Engineer: A phenylalanine in a loop near the target's C-terminus sits among side chains from the nanobody's CDR1 and CDR3. The target is a DUF4248 domain-containing protein from Porphyromonas, possibly just one domain of it.

Target sequence: MSQSTQDESYLFLVRAYGVQELAVRYFPDVLPASATRHLTRLICGDGELLNQLTQIGYKRGCRIYTPAMVHLIVRYLGLPQHYIFAED

Starting nanobody: EVQLVESGGGLVKPGGSLRLSCAASGFISDFTQQAWFRQAPGKEREFVSKIRPSGSTYYADSVKGRFTISRDNAKNSLYLQMNSLRAEDTAVYYCVRAEHTPTVVRVIWGQGTLVTVSS

Analyst: That is target F85, numbering sequentially along each chain. Binder CDR3 also pairs its backbone with target Y10, F12 and V14, while CDR1 meets R75 on a target helix. All structures and binding effects here are computed, not measured.

Engineer: Each step changes the best design so far and is compared with it. What does R52I do to binding?

Analyst: Decline, and a large one is predicted. In CDR2, R52 forms salt bridges with target D46 and E87 and a hydrogen bond to the Y76 backbone. Isoleucine's side chain can do neither, a likely cause, though the variant has no reliable pose.

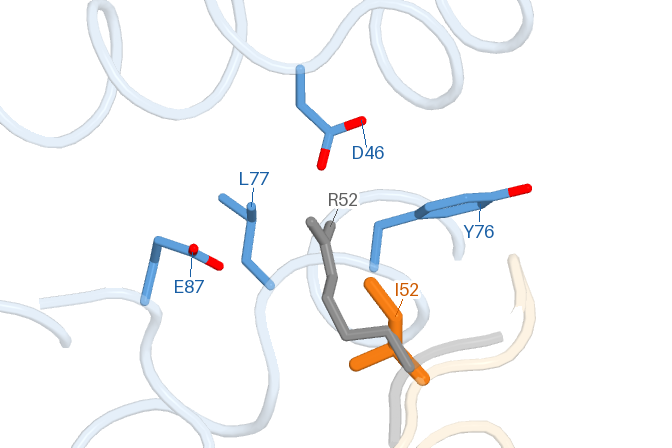
R52I is laid onto the earlier pose, with the old side chain gray, the new one orange and target D46, Y76, L77 and E87 blue. Dashes in these pictures mark polar contacts in a single prediction; a bond that most other predictions lack is treated as absent in the text.

Engineer: Would V105L outcompete the starting design?

Analyst: No, it is predicted to lose. V105 in CDR3 pairs with the target's F12 backbone and rests against V74 and L79. Leucine cannot be placed with confidence, but it may be too long for that space.

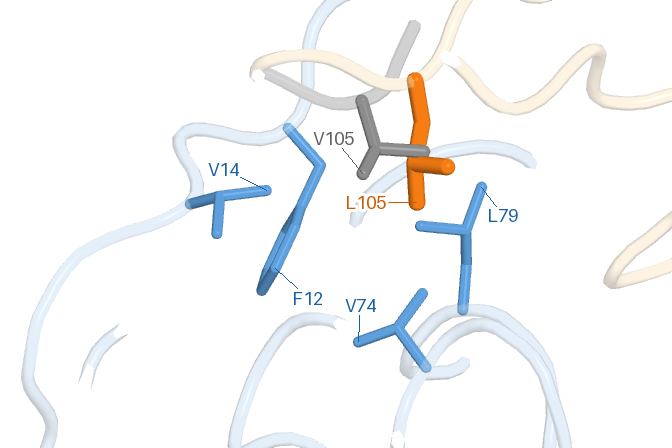
V105L is shown with target F12, V14, V74 and L79.

Engineer: Does R52G favor binding or disfavor it?

Analyst: Disfavors it, by prediction. Glycine removes the side chain that reaches target D46 and E87. The pose is uncertain, and the contacts don't explain why this costs less than isoleucine.

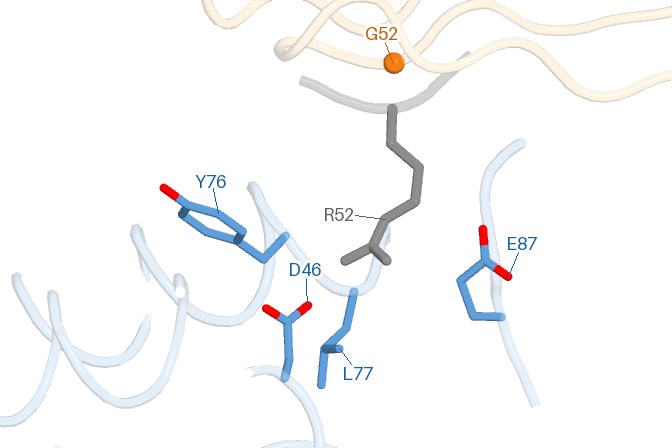
R52G is shown with target D46, Y76, L77 and E87.

Engineer: Is A35L worse at binding than the start?

Analyst: Yes, it is modelled as far worse. A35 in CDR1 lies against target F85. No dependable pose emerges, but leucine probably crowds a spot where a methyl group fits.

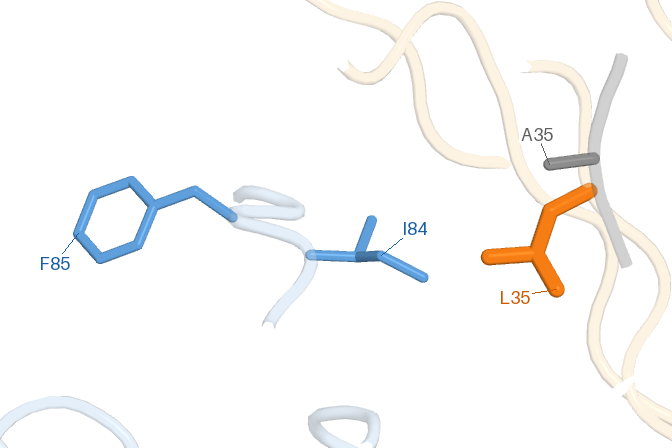
A35L appears beside target I84 and F85.

Engineer: True or false: H100K/T103W and the start bind about equally?

Analyst: False; predicted binding is far worse, with no trustworthy pose. In CDR3, H100 lies against target H71, V74 and R75, while T103 pairs with the V14 backbone. Losing the flat histidine ring or adding a bulky tryptophan could each be responsible.

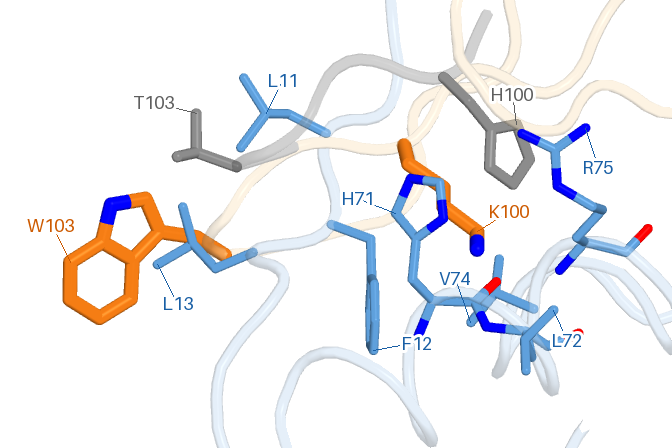
H100K/T103W is laid onto the earlier pose near target L11, L13, H71, V74 and R75.

Engineer: How would you sum up P102M?

Analyst: A predicted decline. P102 in CDR3 only grazes target V14 and H71, and the variant's placement is unclear, so contacts explain little. Proline's rigidity may help shape the loop.

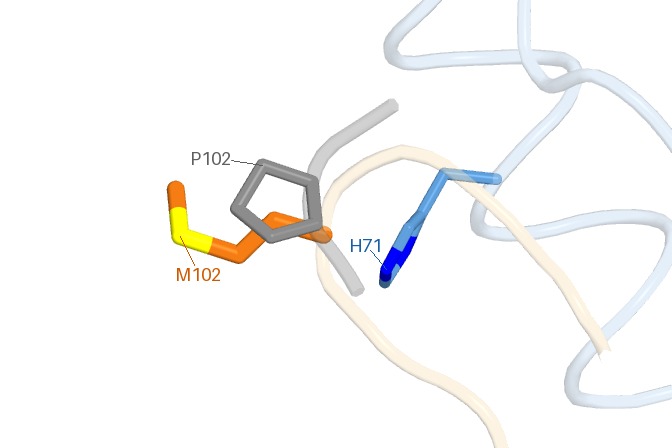
P102M is shown with target H71.

Engineer: Would P53S beat the start for the target?

Analyst: Yes, plausibly; it is predicted to bind better. P53 in CDR2 hardly reaches target R75, whereas serine hydrogen-bonds to its backbone. Binder F37 also gains contact with target Y83, K50 a salt bridge with target D88, and R52 a bond to the target's L77 backbone, while T101 loses its bond to target H71. A more flexible, polar residue may let CDR2 settle closer. P53S is carried forward.

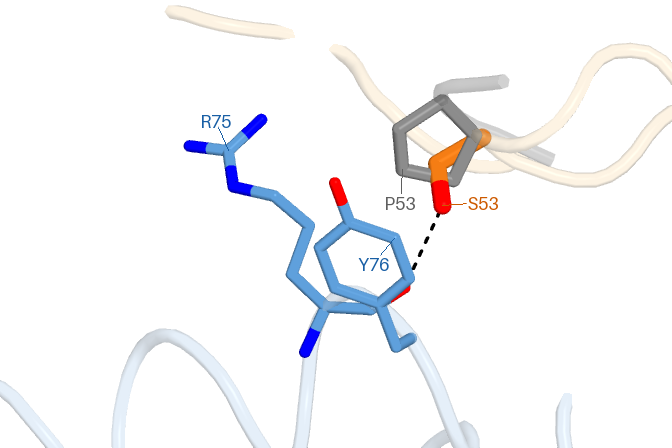
P53S appears with target R75 and Y76.

Engineer: On that design, does A35M help binding or hinder it?

Analyst: It is expected to hinder it greatly. The pose is unresolved, but methionine, though flexible, probably needs more room than alanine has beside target F85.

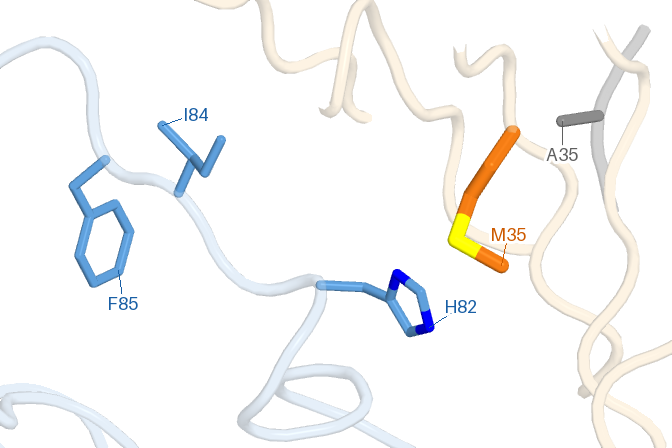
A35M is shown with target H82, I84 and F85.

Engineer: Is D30Y/R106W a poorer binder than the best design so far?

Analyst: Yes, far poorer in the prediction, and without a reliable pose. D30 in CDR1 forms a salt bridge with target R75, which tyrosine cannot keep. R106 in CDR3 only brushes target Y10. The lost charge pair is a plausible cause, but the tryptophan may also contribute.

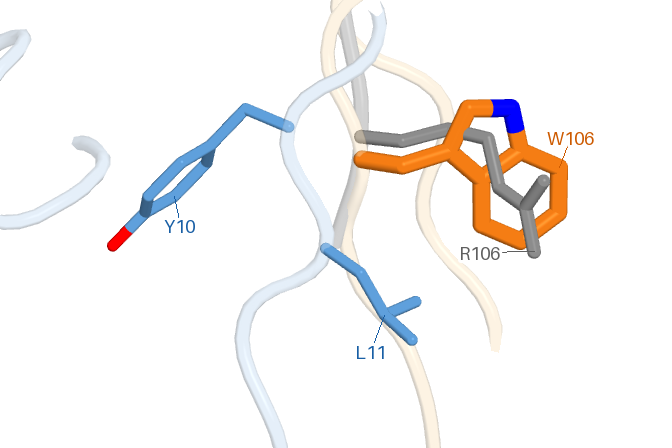
R106W is shown with target Y10 and L11.

Engineer: Suppose I claim that R52K/Y58H leaves binding about the same. True or false?

Analyst: False; the variant is predicted to bind better. In the P53S design, R52 bonds to the target's L77 and A86 backbone and forms a salt bridge with D88. Lysine keeps only the salt bridge. Also in CDR2, Y58 leans on target D88, which histidine scarcely reaches. Binder T101 regains its bond to target H71. These contacts don't clearly explain the gain, and neither change can be credited alone. Both are kept.

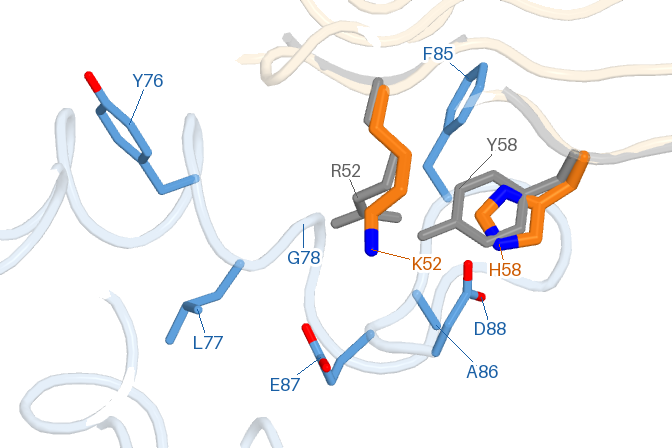
R52K/Y58H is shown with target residues including L77, A86, E87 and D88.

Engineer: Briefly, what is the consequence of T32A?

Analyst: A large predicted improvement. This CDR1 residue touches target R75 both before and after. Binder K52 loses its salt bridge with target D88, and H100 and T101 lose their contacts with target H71, so the contacts don't account for the gain. Perhaps a smaller side chain accommodates R75 better. T32A joins the best design so far.

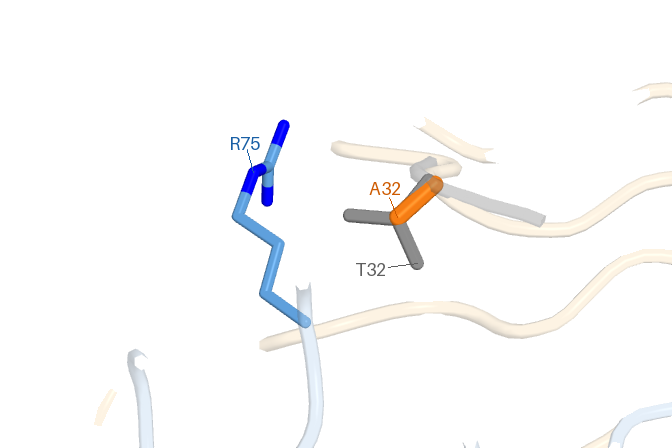
T32A appears beside target R75.

Engineer: Would T103V outcompete that design?

Analyst: Plausibly not; the predictions look evenly matched. The hydrogen bond to target V14 runs between backbones and survives, which suggests threonine's hydroxyl is dispensable. Binder S53 loses some packing against target R75. Threonine stays.

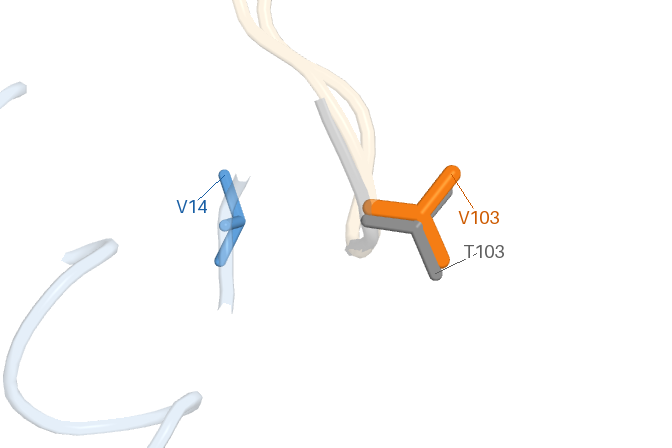
T103V is shown with target V14.

Engineer: Is H100I favorable or unfavorable for binding?

Analyst: Strongly unfavorable, as computed. H100 now rests against target V74 and R75, and the isoleucine variant has no settled pose. A flat, polar ring may suit this helix surface, which would also fit the result for H100K/T103W.

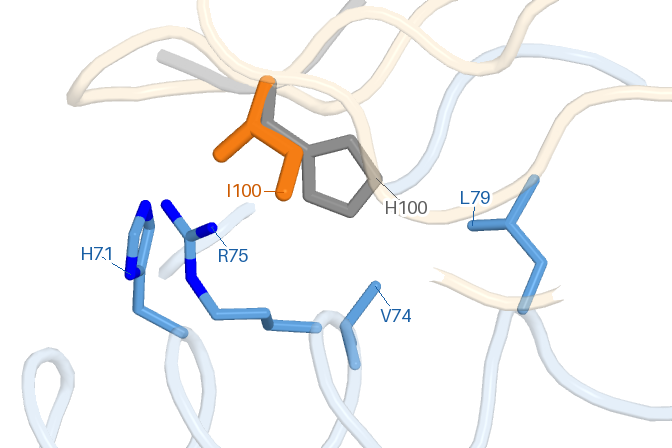
H100I is shown with target H71, V74, R75 and L79.

Engineer: Does Q33W bind worse than the best design so far?

Analyst: Yes, it is predicted to be far worse. Q33 in CDR1 hydrogen-bonds to the target backbone at V74 and R75 and touches F85. Tryptophan's placement is uncertain, but it probably cannot fit there and reproduce those bonds.

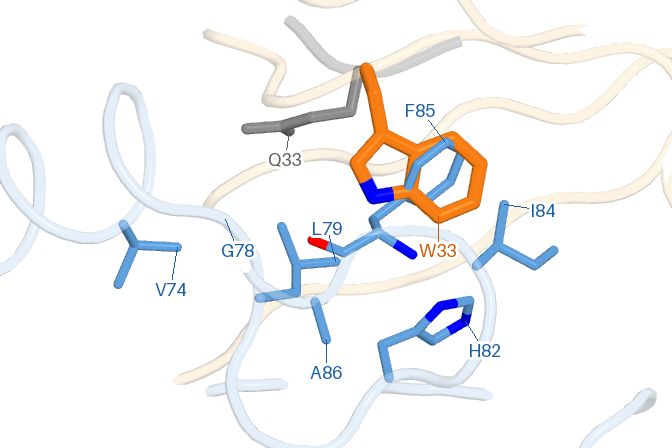
Q33W is laid onto the earlier pose near target V74, G78, L79 and F85.

Engineer: True or false: T101D/V107I binds about as well as the best design so far?

Analyst: False; modelled binding is far worse. In CDR3, T101 skims target V14 and H71, while aspartate makes a backbone hydrogen bond to H71. Isoleucine keeps V107's backbone pairing with target Y10 and its packing against Y10 and F85, but trades H82 for L79. Binder R106 gains contact with target L11, while S53 and A98 lose packing against target R75 and L79, respectively. Extra bulk or the new charge could be at fault.

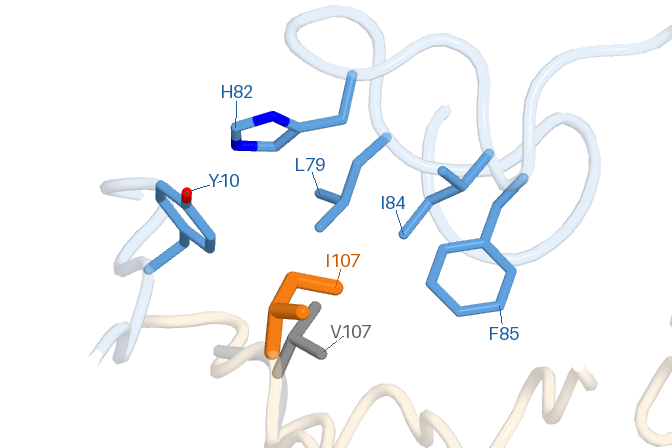
V107I is shown with target Y10, L79, H82, I84 and F85.

Engineer: What is the short verdict on A35K?

Analyst: A steep predicted decline. Alanine's contact with target F85 gives way to a lysine that just reaches H82, and the pose shifts. Binder Q33 loses target F85 and swaps its V74 backbone bond for one to Y76. Binder F37 loses target Y83, though H100 and T101 gain bonds to target H71. As with leucine and methionine, size is the likely problem.

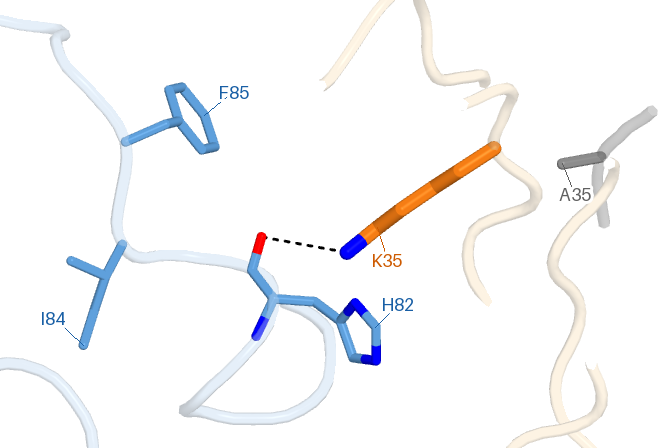
A35K appears with target H82, I84 and F85.

Engineer: Would D30T/K52R win against the best design so far?

Analyst: No, it is predicted to lose by a wide margin, with no credible pose. Threonine cannot keep D30's salt bridge to target R75, while K52 is only in marginal contact with target D88. Arginine is tolerated at 52 in earlier designs, so suspicion falls on D30T, but this step doesn't isolate it.

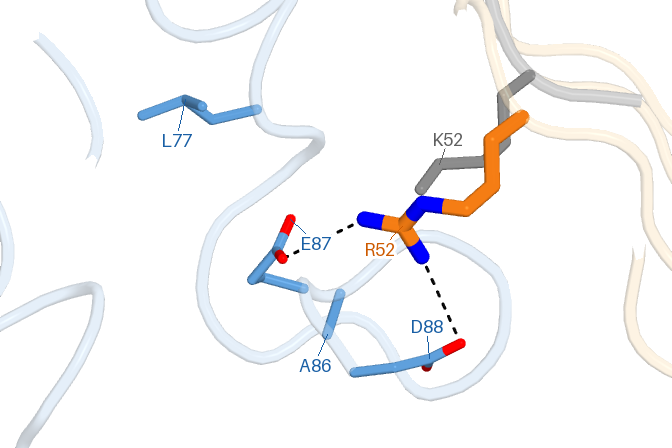
K52R is shown with target L77, A86, E87 and D88.

Engineer: Which design comes out best overall?

Analyst: T32A/R52K/P53S/Y58H, which has a confidently modelled interface and is predicted to bind far better than the start.

Its sequence: EVQLVESGGGLVKPGGSLRLSCAASGFISDFAQQAWFRQAPGKEREFVSKIKSSGSTHYADSVKGRFTISRDNAKNSLYLQMNSLRAEDTAVYYCVRAEHTPTVVRVIWGQGTLVTVSS

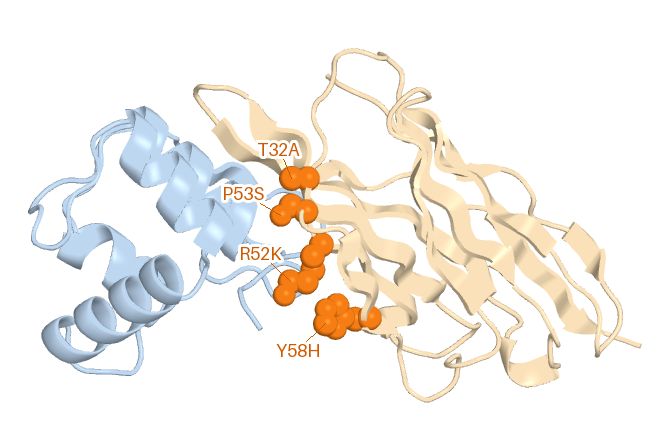
The whole complex shows the target in pale blue and the binder in pale orange, with side chains that differ from the start as orange spheres.

Engineer: What does this target want from a binder?

Analyst: The predictions favor a close fit around target F85, supplied by binder Q33, A35, V96, A98 and V107, with framework F37 and W109 against neighboring target I84. They favor a tiny side chain at 35 and hydrogen-bonding glutamine at 33. Along the target strand, binder 103, 105 and 107 pair through their backbones, and compact branched residues appear to suit: threonine or valine at 103 and valine at the others, with proline at 102.

Around target R75, the predictions favor alanine at binder 32, serine at 53, histidine at 100 and probably an acid at 30, though D30 is only changed alongside other residues. Near the target's acidic tail, they favor a positive residue at binder 52, best as lysine together with H58. They argue against added bulk at 33, 35 or 105, and against a nonpolar replacement at 52 or 100.